Researcher: A phenylalanine on a target loop sits amid this site, near leucines, an isoleucine and an exposed strand edge. The target is a DUF3793 family protein from Spirochaetia, and the design is an 82-residue minibinder.

Target sequence: MLTYYTLRKAVSDELIIRFASPTLAALKVGSLISYRTTDFEALHTTVEQWNIKLNPKGVVVTLLQQKKDLYLMYVHRPNLLEHKLKQKEVQHILCPLGYPICPLADSIEHLMHRLDHEEQFPHEIGLFLGYPASDVQAFIRNKGCDGKCDGCWKVYTDVQQAKKVFAQYKKCTRLYLELHQKGKKLEDLTVQRKHI

Starting binder: SREKIDERVFELQEELKETGDSMAQALLVWLYRKMFGDDDDDVDDDDLDEFLKILIRKMEKFGFSEEVIEVVKEFRERVFGR

Computed backbone of the complex, before any changes:
């Protein structure tokens, strides 16, 4: 009797709510979630189910990386990401790194390639998360500053604004977790936003 | 042992997830793959300590918040007394 293969333990919706609520709320272009599991099929099935629920609301979930049961998931809003990546300052950062101008799927695929193959951490991933181009550019300029980049080096060009945004994300996450705990479903928490 | 190292990295991963910092999660996963991506079972506590030192150094260089960096520093202190 084959009794175990008919049941797959899905990853809880709490995971995406806890770690991607600012993106679900359309406050943020994208969020990353690291996740450990020995059951890739259950994770893959959960991601498919999330996409069924969330694609109508403008949110996409992508598996960016995996190694030895450690996965990196990317939750994003394609319309917000496309708008971000089309900015002239963003293209100035991305084009020298080999990113295609379009389509969006090719830019995400190139990010996956760089995450897998580059010797240096690809800090332009911050653009895919909605970080200001000025912050990412400042970081890139500091890359490889041997002995001249002391521990007090600041990447953010507007520290006070960054703190306000992070506080907004924390408030959003706390609210969404409370609503979910009271029975609000993932798709009902996810904001539908007009195309920009 | 490799299994012990992996469990420690996954403990840190959970603590970093609680910060809500997507960049910290990306950096952790990326560095883990770079340093422990091979199927080399001959890793020990020195390799883990080196991983943590590199992670802290990269987070400081890249301008992560002190709250996030302190998570890794406190973790390293709990594991190695440093």
């Amino acid at each position: 009797m084959l009794t175990y293969y008919t049941l797959r333990k899905a990853v809880s919706d709490e995971l995406i709510i806890r770690f991607a609520s600012p993106t679900l709320a359309a406050l943020k272009v994208g969020s990353l979630i690291s996740y450990r599991t020995t059951d890739f099929e259950a994770l893959h099935t959960t991601v498919e189910q999330w996409n069924i629920k969330l694609n109508p609301k403008g949110v996409v979930v992508t598996l960016l990386q995996q190694k030895k049961d450690l996965y990196l998931m990317y939750v994003h809003r394609p319309n917000l990401l496309e708008h971000k990546l089309k900015q002239k300052e963003v293209q100035h950062i991305l084009c020298p790194l080999g990113y295609p101008i379009c389509p969006l799927a090719d830019s995400i695929e190139h990010l996956m390639h760089r995450l897998d193959h580059e010797e240096q951490f690809p800090h332009e991933i911050g653009l895919f998360l909605g970080y200001p181009a000025s912050d990412v550019q400042a970081f890139i300029r500091n890359k490889g500053c041997d002995g001249k980049c002391d521990g007090c080096w600041k990447v953010y060009t507007d520290v006070q604004q960054a703190k306000k945004v992070f506080a907004q994300y924390k408030k959003c996450t706390r609210l969404y977790l409370e609503l979910h705990q009271k029975g609000k479903k993932l798709e009902d928490l996810t904001v539908q936003r007009k195309h920009i | 042992s490799r299994e012990k190292i992996d469990e420690r990295v996954f403990e840190l991963q959970e603590e970093l997830k609680e910060t809500g910092d997507s960049m910290a999660q990306a950096l952790l996963v990326w560095l883990y793959r770079k340093m422990f991506g091979d199927d080399d079972d001959d890793v020990d506590d020195d390799d883990l300590d080196e991983f943590l030192k590199i992670l802290i150094r990269k987070m400081e260089k890249f301008g992560f918040s002190e709250e996030v960096i302190e998570v890794v520093k406190e973790f390293r202190e709990r594991v190695f007394g440093r």

Modeller: Every structure and outcome here is computed, and none is measured. Each variant is compared with the working design, the best so far.

Researcher: Binder Gln13, in helix 1, hydrogen-bonds to the side chain and backbone of target Ser34 and touches Leu70. What does Q13I do?

Modeller: It is predicted to be harmless, but brings no gain and is not kept. Isoleucine loses those bonds and only grazes Ser34. New hydrogen bonds elsewhere, including binder Asp21 to target Tyr131, may compensate.

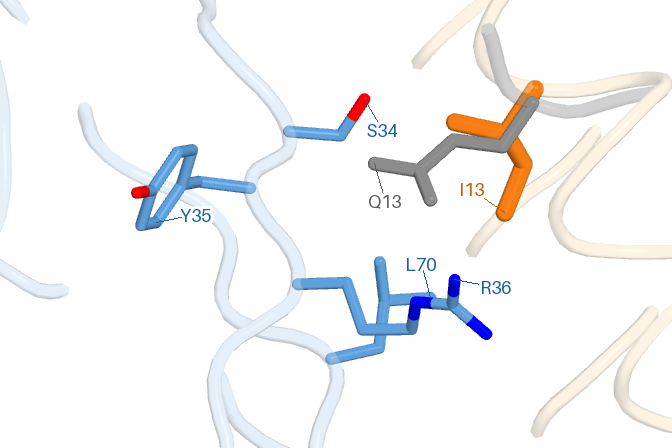
Q13I beside target Ser34 and Leu70, with the old side chain gray, the new one orange and target residues blue. Each close-up shows one of several predicted models, with close polar atoms joined by dashes; the description keeps to bonds found in a majority of the models.

Researcher: And F10Y? Binder Phe10 lies against target Arg36 and Leu70.

Modeller: Predicted affinity increases, and this becomes the working design. Tyrosine keeps both contacts and hydrogen-bonds to the backbone of target Asp69. The added hydroxyl probably anchors a ring that already fits.

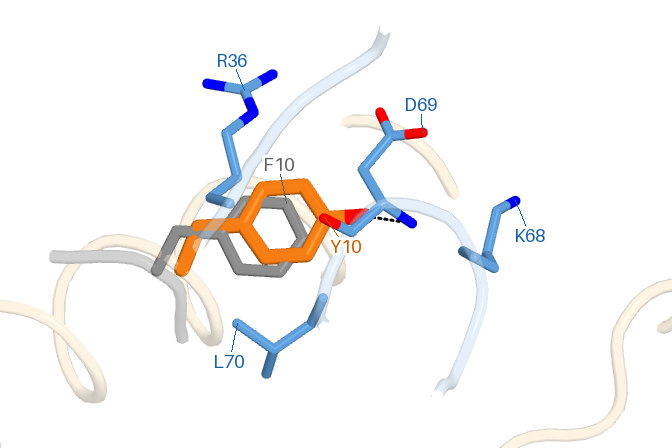
F10Y with target Arg36, Asp69 and Leu70.

Researcher: Binder Glu60, in helix 3, has no lasting contact with the target. How does E60Y fare?

Modeller: It ranks about the same, so Glu60 stays. Tyrosine finds no partner either, which likely explains the indifference.

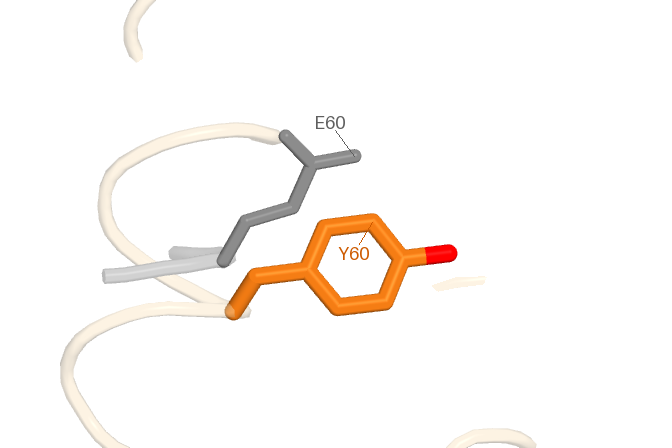
E60Y, with no target residue near enough to draw.

Researcher: What about Q13M, K34Y and E60D together? Gln13 bonds to target Ser34, binder Lys34 bonds to the backbone of target Glu118, and Glu60 has no partner.

Modeller: This is a far poorer predicted binder and is dropped. It cannot be placed reliably on the target, so contacts offer no explanation. Positions 13 and 60 each tolerate another substitution, which casts suspicion on K34Y without isolating it.

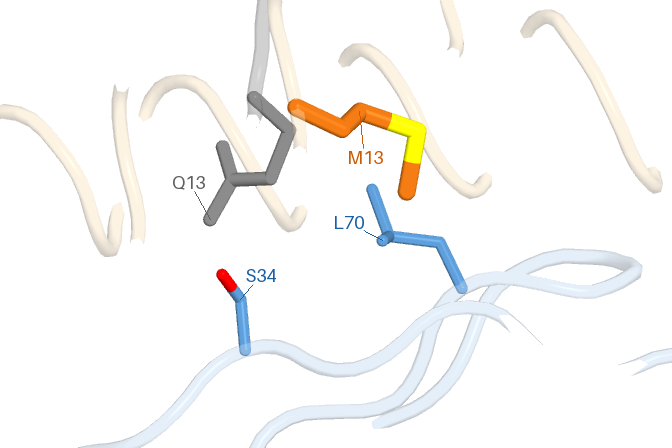
Q13M near target Ser34 and Leu70, with the variant laid onto the earlier design's pose.

Researcher: Binder Lys61 touches target Lys143 in the starting model, but nothing consistently in the working design. What happens with K61F?

Modeller: It is predicted to weaken binding, so lysine remains. The ring rests against target Asn142 and Lys143. These polar residues may be poor company for a hydrophobic group.

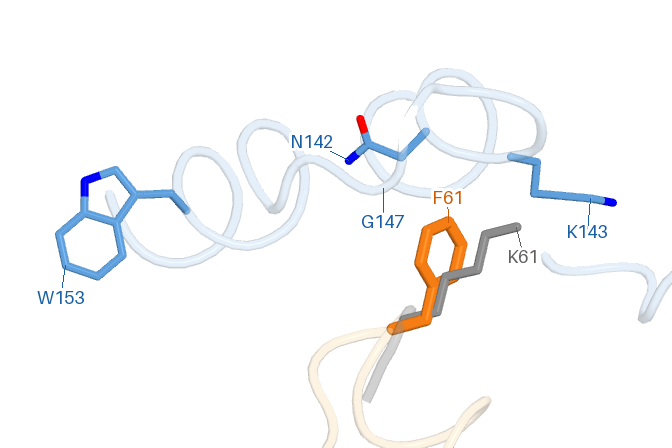
K61F with target Asn142, Lys143 and Trp153.

Researcher: In helix 2, binder Ala26 touches that loop phenylalanine, target Phe121. What does A26L do?

Modeller: Predicted affinity decreases sharply, and alanine stays. Leucine reaches target Leu32 and Ile125 as well as Phe121, but binder Ser22 loses target Leu129, and binder Val29 loses target Leu72. The chemistry suits this greasy patch, so size is the likely problem: extra bulk may prop the helix away.

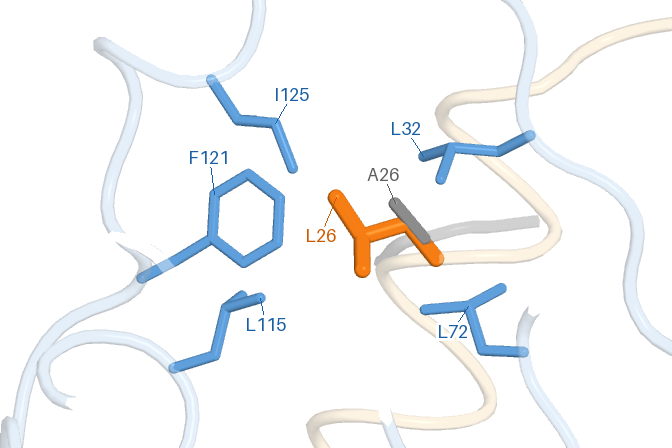
A26L among target Leu32, Phe121 and Ile125.

Researcher: Take K17A, V29L and F62A. Binder Lys17 touches target Phe19 and bonds to the Ser34 backbone. Val29 meets target Gln65, Leu70 and Leu72, while binder Phe62 meets target Phe121, His123 and Phe139.

Modeller: The variant ranks lower and is set aside. Leu29 keeps the same partners, while Ala62 only brushes His123 and Phe139. Ala17 retains Phe19, but both it and binder Gln25 lack the bond to the Ser34 backbone. A looser hold on that strand may matter, though the edits cannot be separated.

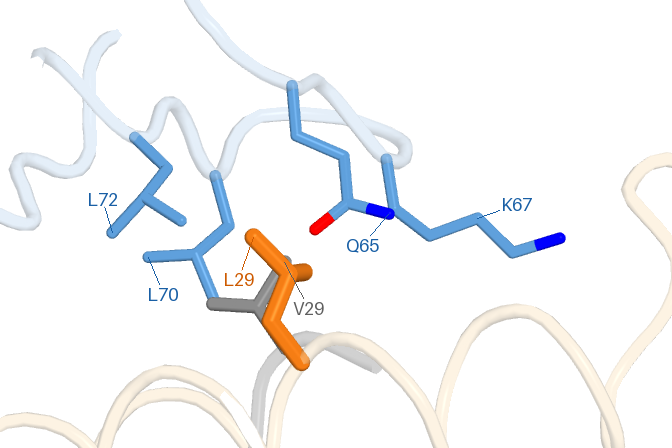
V29L with target Gln65, Leu70 and Leu72.

Researcher: What about F62W alone, at that contact with target Phe121, His123 and Phe139?

Modeller: Predicted affinity is essentially unchanged, and Phe62 stays. Tryptophan keeps Phe121 and hydrogen-bonds to His123 but loses Phe139, perhaps an even trade.

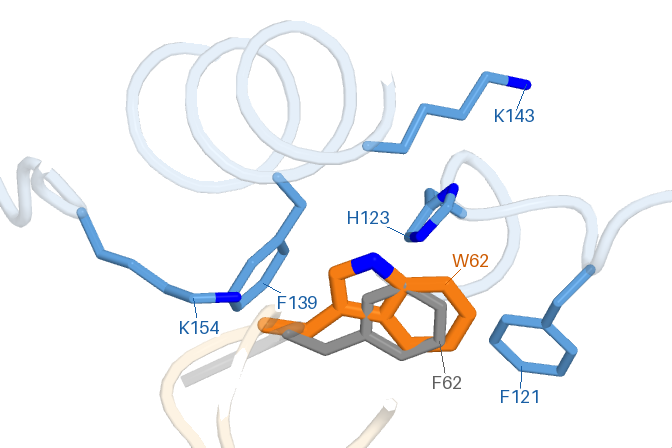
F62W with target Phe121, His123 and Phe139.

Researcher: Suppose A26L comes with V29M and F36H. Ala26 touches target Phe121, Val29 touches target Gln65, Leu70 and Leu72, and binder Phe36 bonds through its backbone to target Lys67.

Modeller: The combination is predicted to be very harmful and is discarded. No dependable pose emerges from which to read contacts. A26L is damaging alone and could suffice, leaving the other edits unjudged.

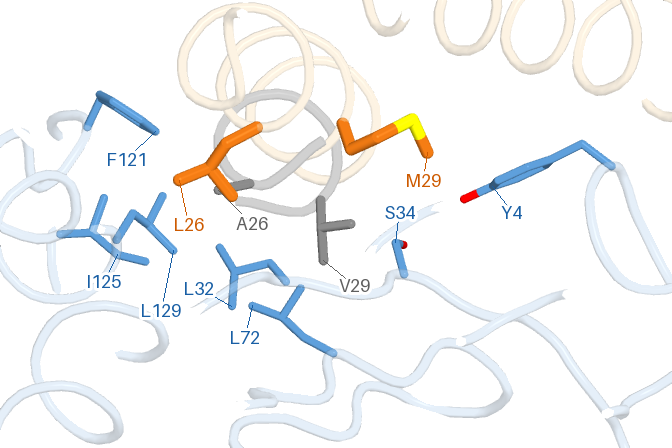
A26L and V29M with target Leu32, Leu72, Phe121 and Ile125.

Researcher: Binder Trp30 spans target Leu115 and the loop from Glu119 to Pro122. How does W30I compare?

Modeller: It ranks far lower, so tryptophan stays. Isoleucine touches only Phe121, the binder shifts, and its Tyr10 leaves target Arg36. The broad indole probably seats the helix against the loop as a smaller side chain cannot.

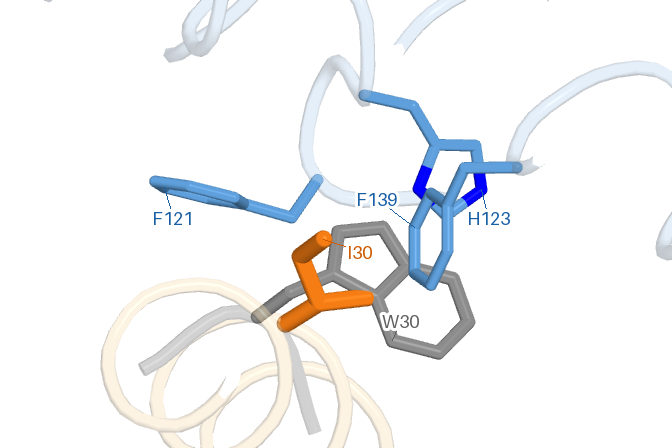
W30I near target Phe121, His123 and Phe139, with the old binder laid onto the new pose.

Researcher: And K17R? Lys17 lies against target Phe19 and Ser34, bonding to the latter's backbone.

Modeller: That is predicted to strengthen binding, and it joins F10Y in the working design. Arginine keeps the backbone bond and Phe19 and reaches target Leu15, while binder Glu18 also meets Phe19. Its longer, flat-ended side chain may cover more surface while still donating a hydrogen bond.

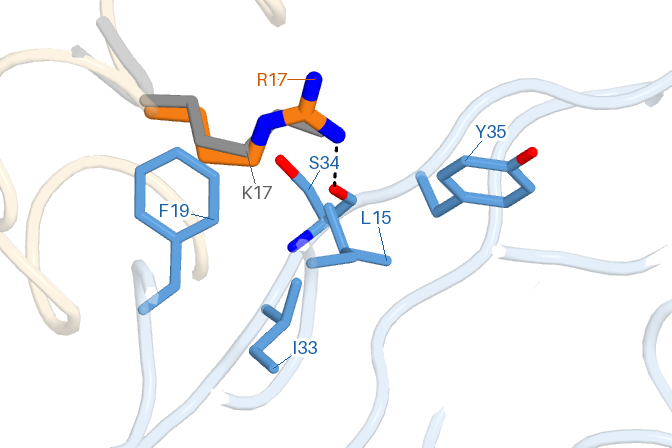
K17R with target Leu15, Phe19 and Ser34.

Researcher: What of V9I, V29N and W30M? Binder Val9 grazes target Leu70, Val29 contacts target Gln65, Leu70 and Leu72, and Trp30 covers target Leu115 and the Phe121 loop.

Modeller: Predicted affinity decreases greatly, and none is kept. In a shifted pose, Ile9 has no lasting contact, Asn29 trades its partners for a bond to target Ser34, and Met30 touches target Leu115, Phe121 and Ile125. Losing the indole is a plausible cause, as with W30I, though a polar residue at 29 may contribute.

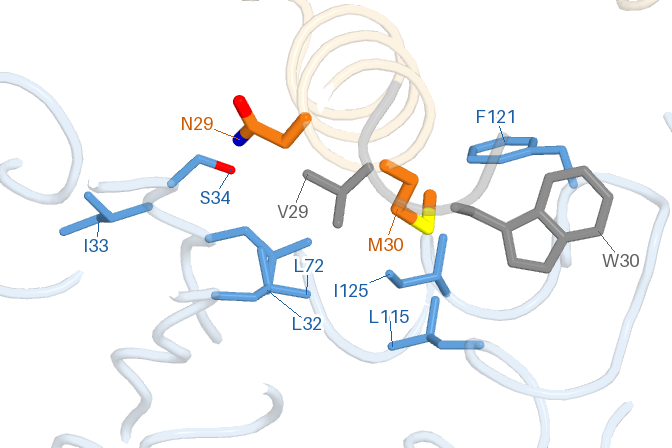
W30M and V29N with target Ser34, Leu115, Phe121 and Ile125.

Researcher: Consider D6H, A26V and D38A. Binder Asp6 and Asp38 form salt bridges with target Lys68 and Lys67 respectively, and Ala26 sits against target Phe121.

Modeller: This is a much poorer predicted binder, so the working design stands. His6 still touches Lys68 and Ala38 skims Lys67, but both bridges vanish, although binder Asp41 gains one to Lys68. Val26 reaches the same residues as leucine does. Crowding there, lost charge pairing or both could be responsible.

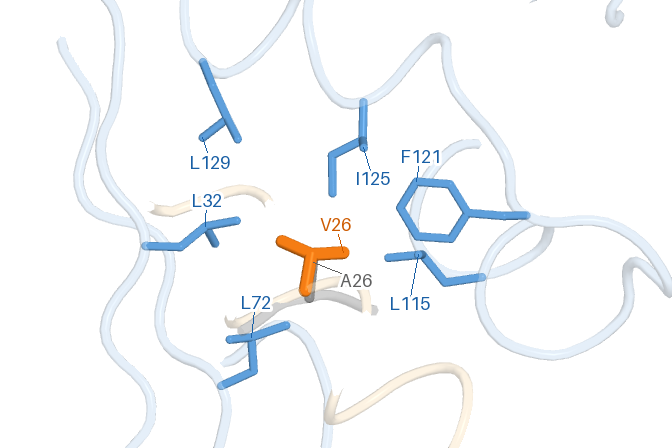
A26V among target Leu32, Phe121 and Ile125.

Researcher: How about S22D, R33K and G37A? Ser22 bonds to the backbone of target Leu32 and touches Leu129. Binder Arg33 touches target Gln65 and Lys67, bonds to the Gln66 backbone and pairs with Asp116. Binder Gly37 grazes Lys67.

Modeller: Together they are predicted to be helpful, and all are carried forward. Asp22 keeps serine's contacts, touches target Ser31 and adds a salt bridge to target Lys28. Lys33 retains the Asp116 bridge and bonds to Gln65 instead of Gln66, while Ala37 still makes little contact. The new charge pair is a plausible reason, but no variant isolates it.

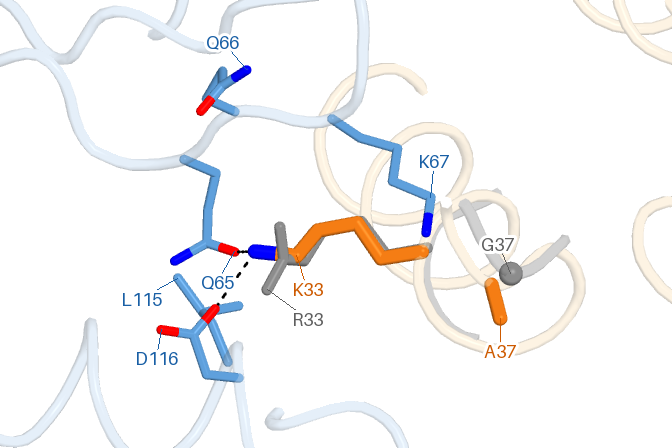
R33K and G37A with target Gln65, Lys67 and Asp116.

Researcher: Phe62 rests against target Phe121, His123 and Phe139. What does F62D do?

Modeller: It ranks about level and is not adopted. Aspartate loses Phe121, keeps the other two and hydrogen-bonds to His123. As with tryptophan, that bond may offset lost packing, so a ring seems optional here.

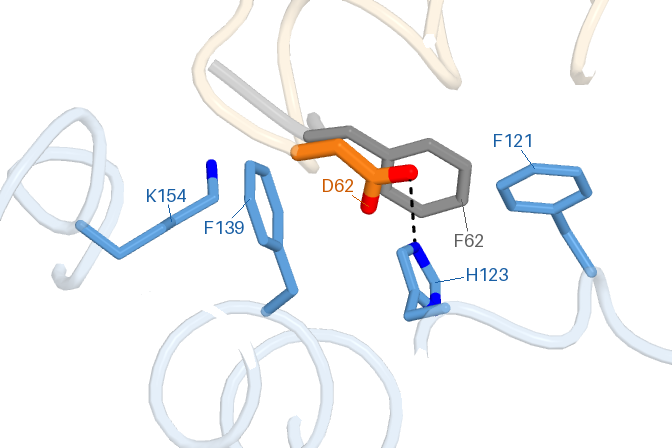
F62D with target Phe121, His123 and Phe139.

Researcher: Which design comes out best overall?

Modeller: The one carrying F10Y, K17R, S22D, R33K and G37A. It ranks far higher than the start, with a confidently predicted interface.

Final binder: SREKIDERVYELQEELRETGDDMAQALLVWLYKKMFADDDDDVDDDDLDEFLKILIRKMEKFGFSEEVIEVVKEFRERVFGR

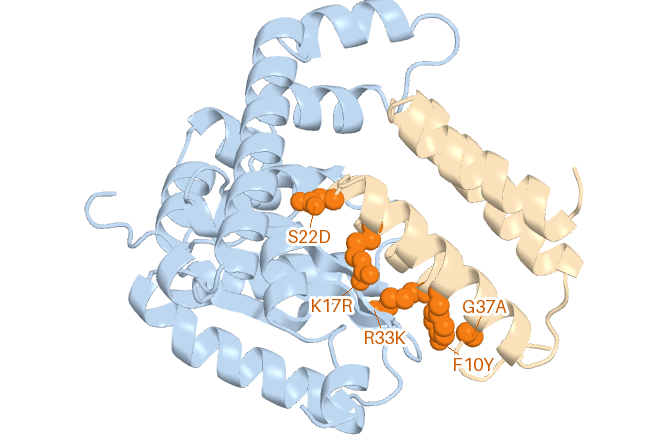
The whole final complex, with the target pale blue, the binder pale orange and side chains that differ from the start as orange spheres.

Researcher: So what does this target want from a binder?

Modeller: The predictions favor a hydrophobic face on helix 2, with Met23, Ala26, Leu27 and Trp30 around target Phe121, and Val29 against target Leu70 and Leu72. Size appears decisive: small at 26, broad and aromatic at 30.

Around that core, they favor Tyr10 and Arg17, which combine packing with hydrogen bonds to the target backbone. The best model also pairs binder Asp22, Lys33, Asp6 and Asp38 with target Lys28, Asp116, Lys68 and Lys67 respectively, though their separate worth is unknown. Binder positions 13, 60 and 62 tolerate some change without gain. The predictions argue against enlarging Ala26, shrinking Trp30 or placing phenylalanine at 61, even where an edit adds contacts.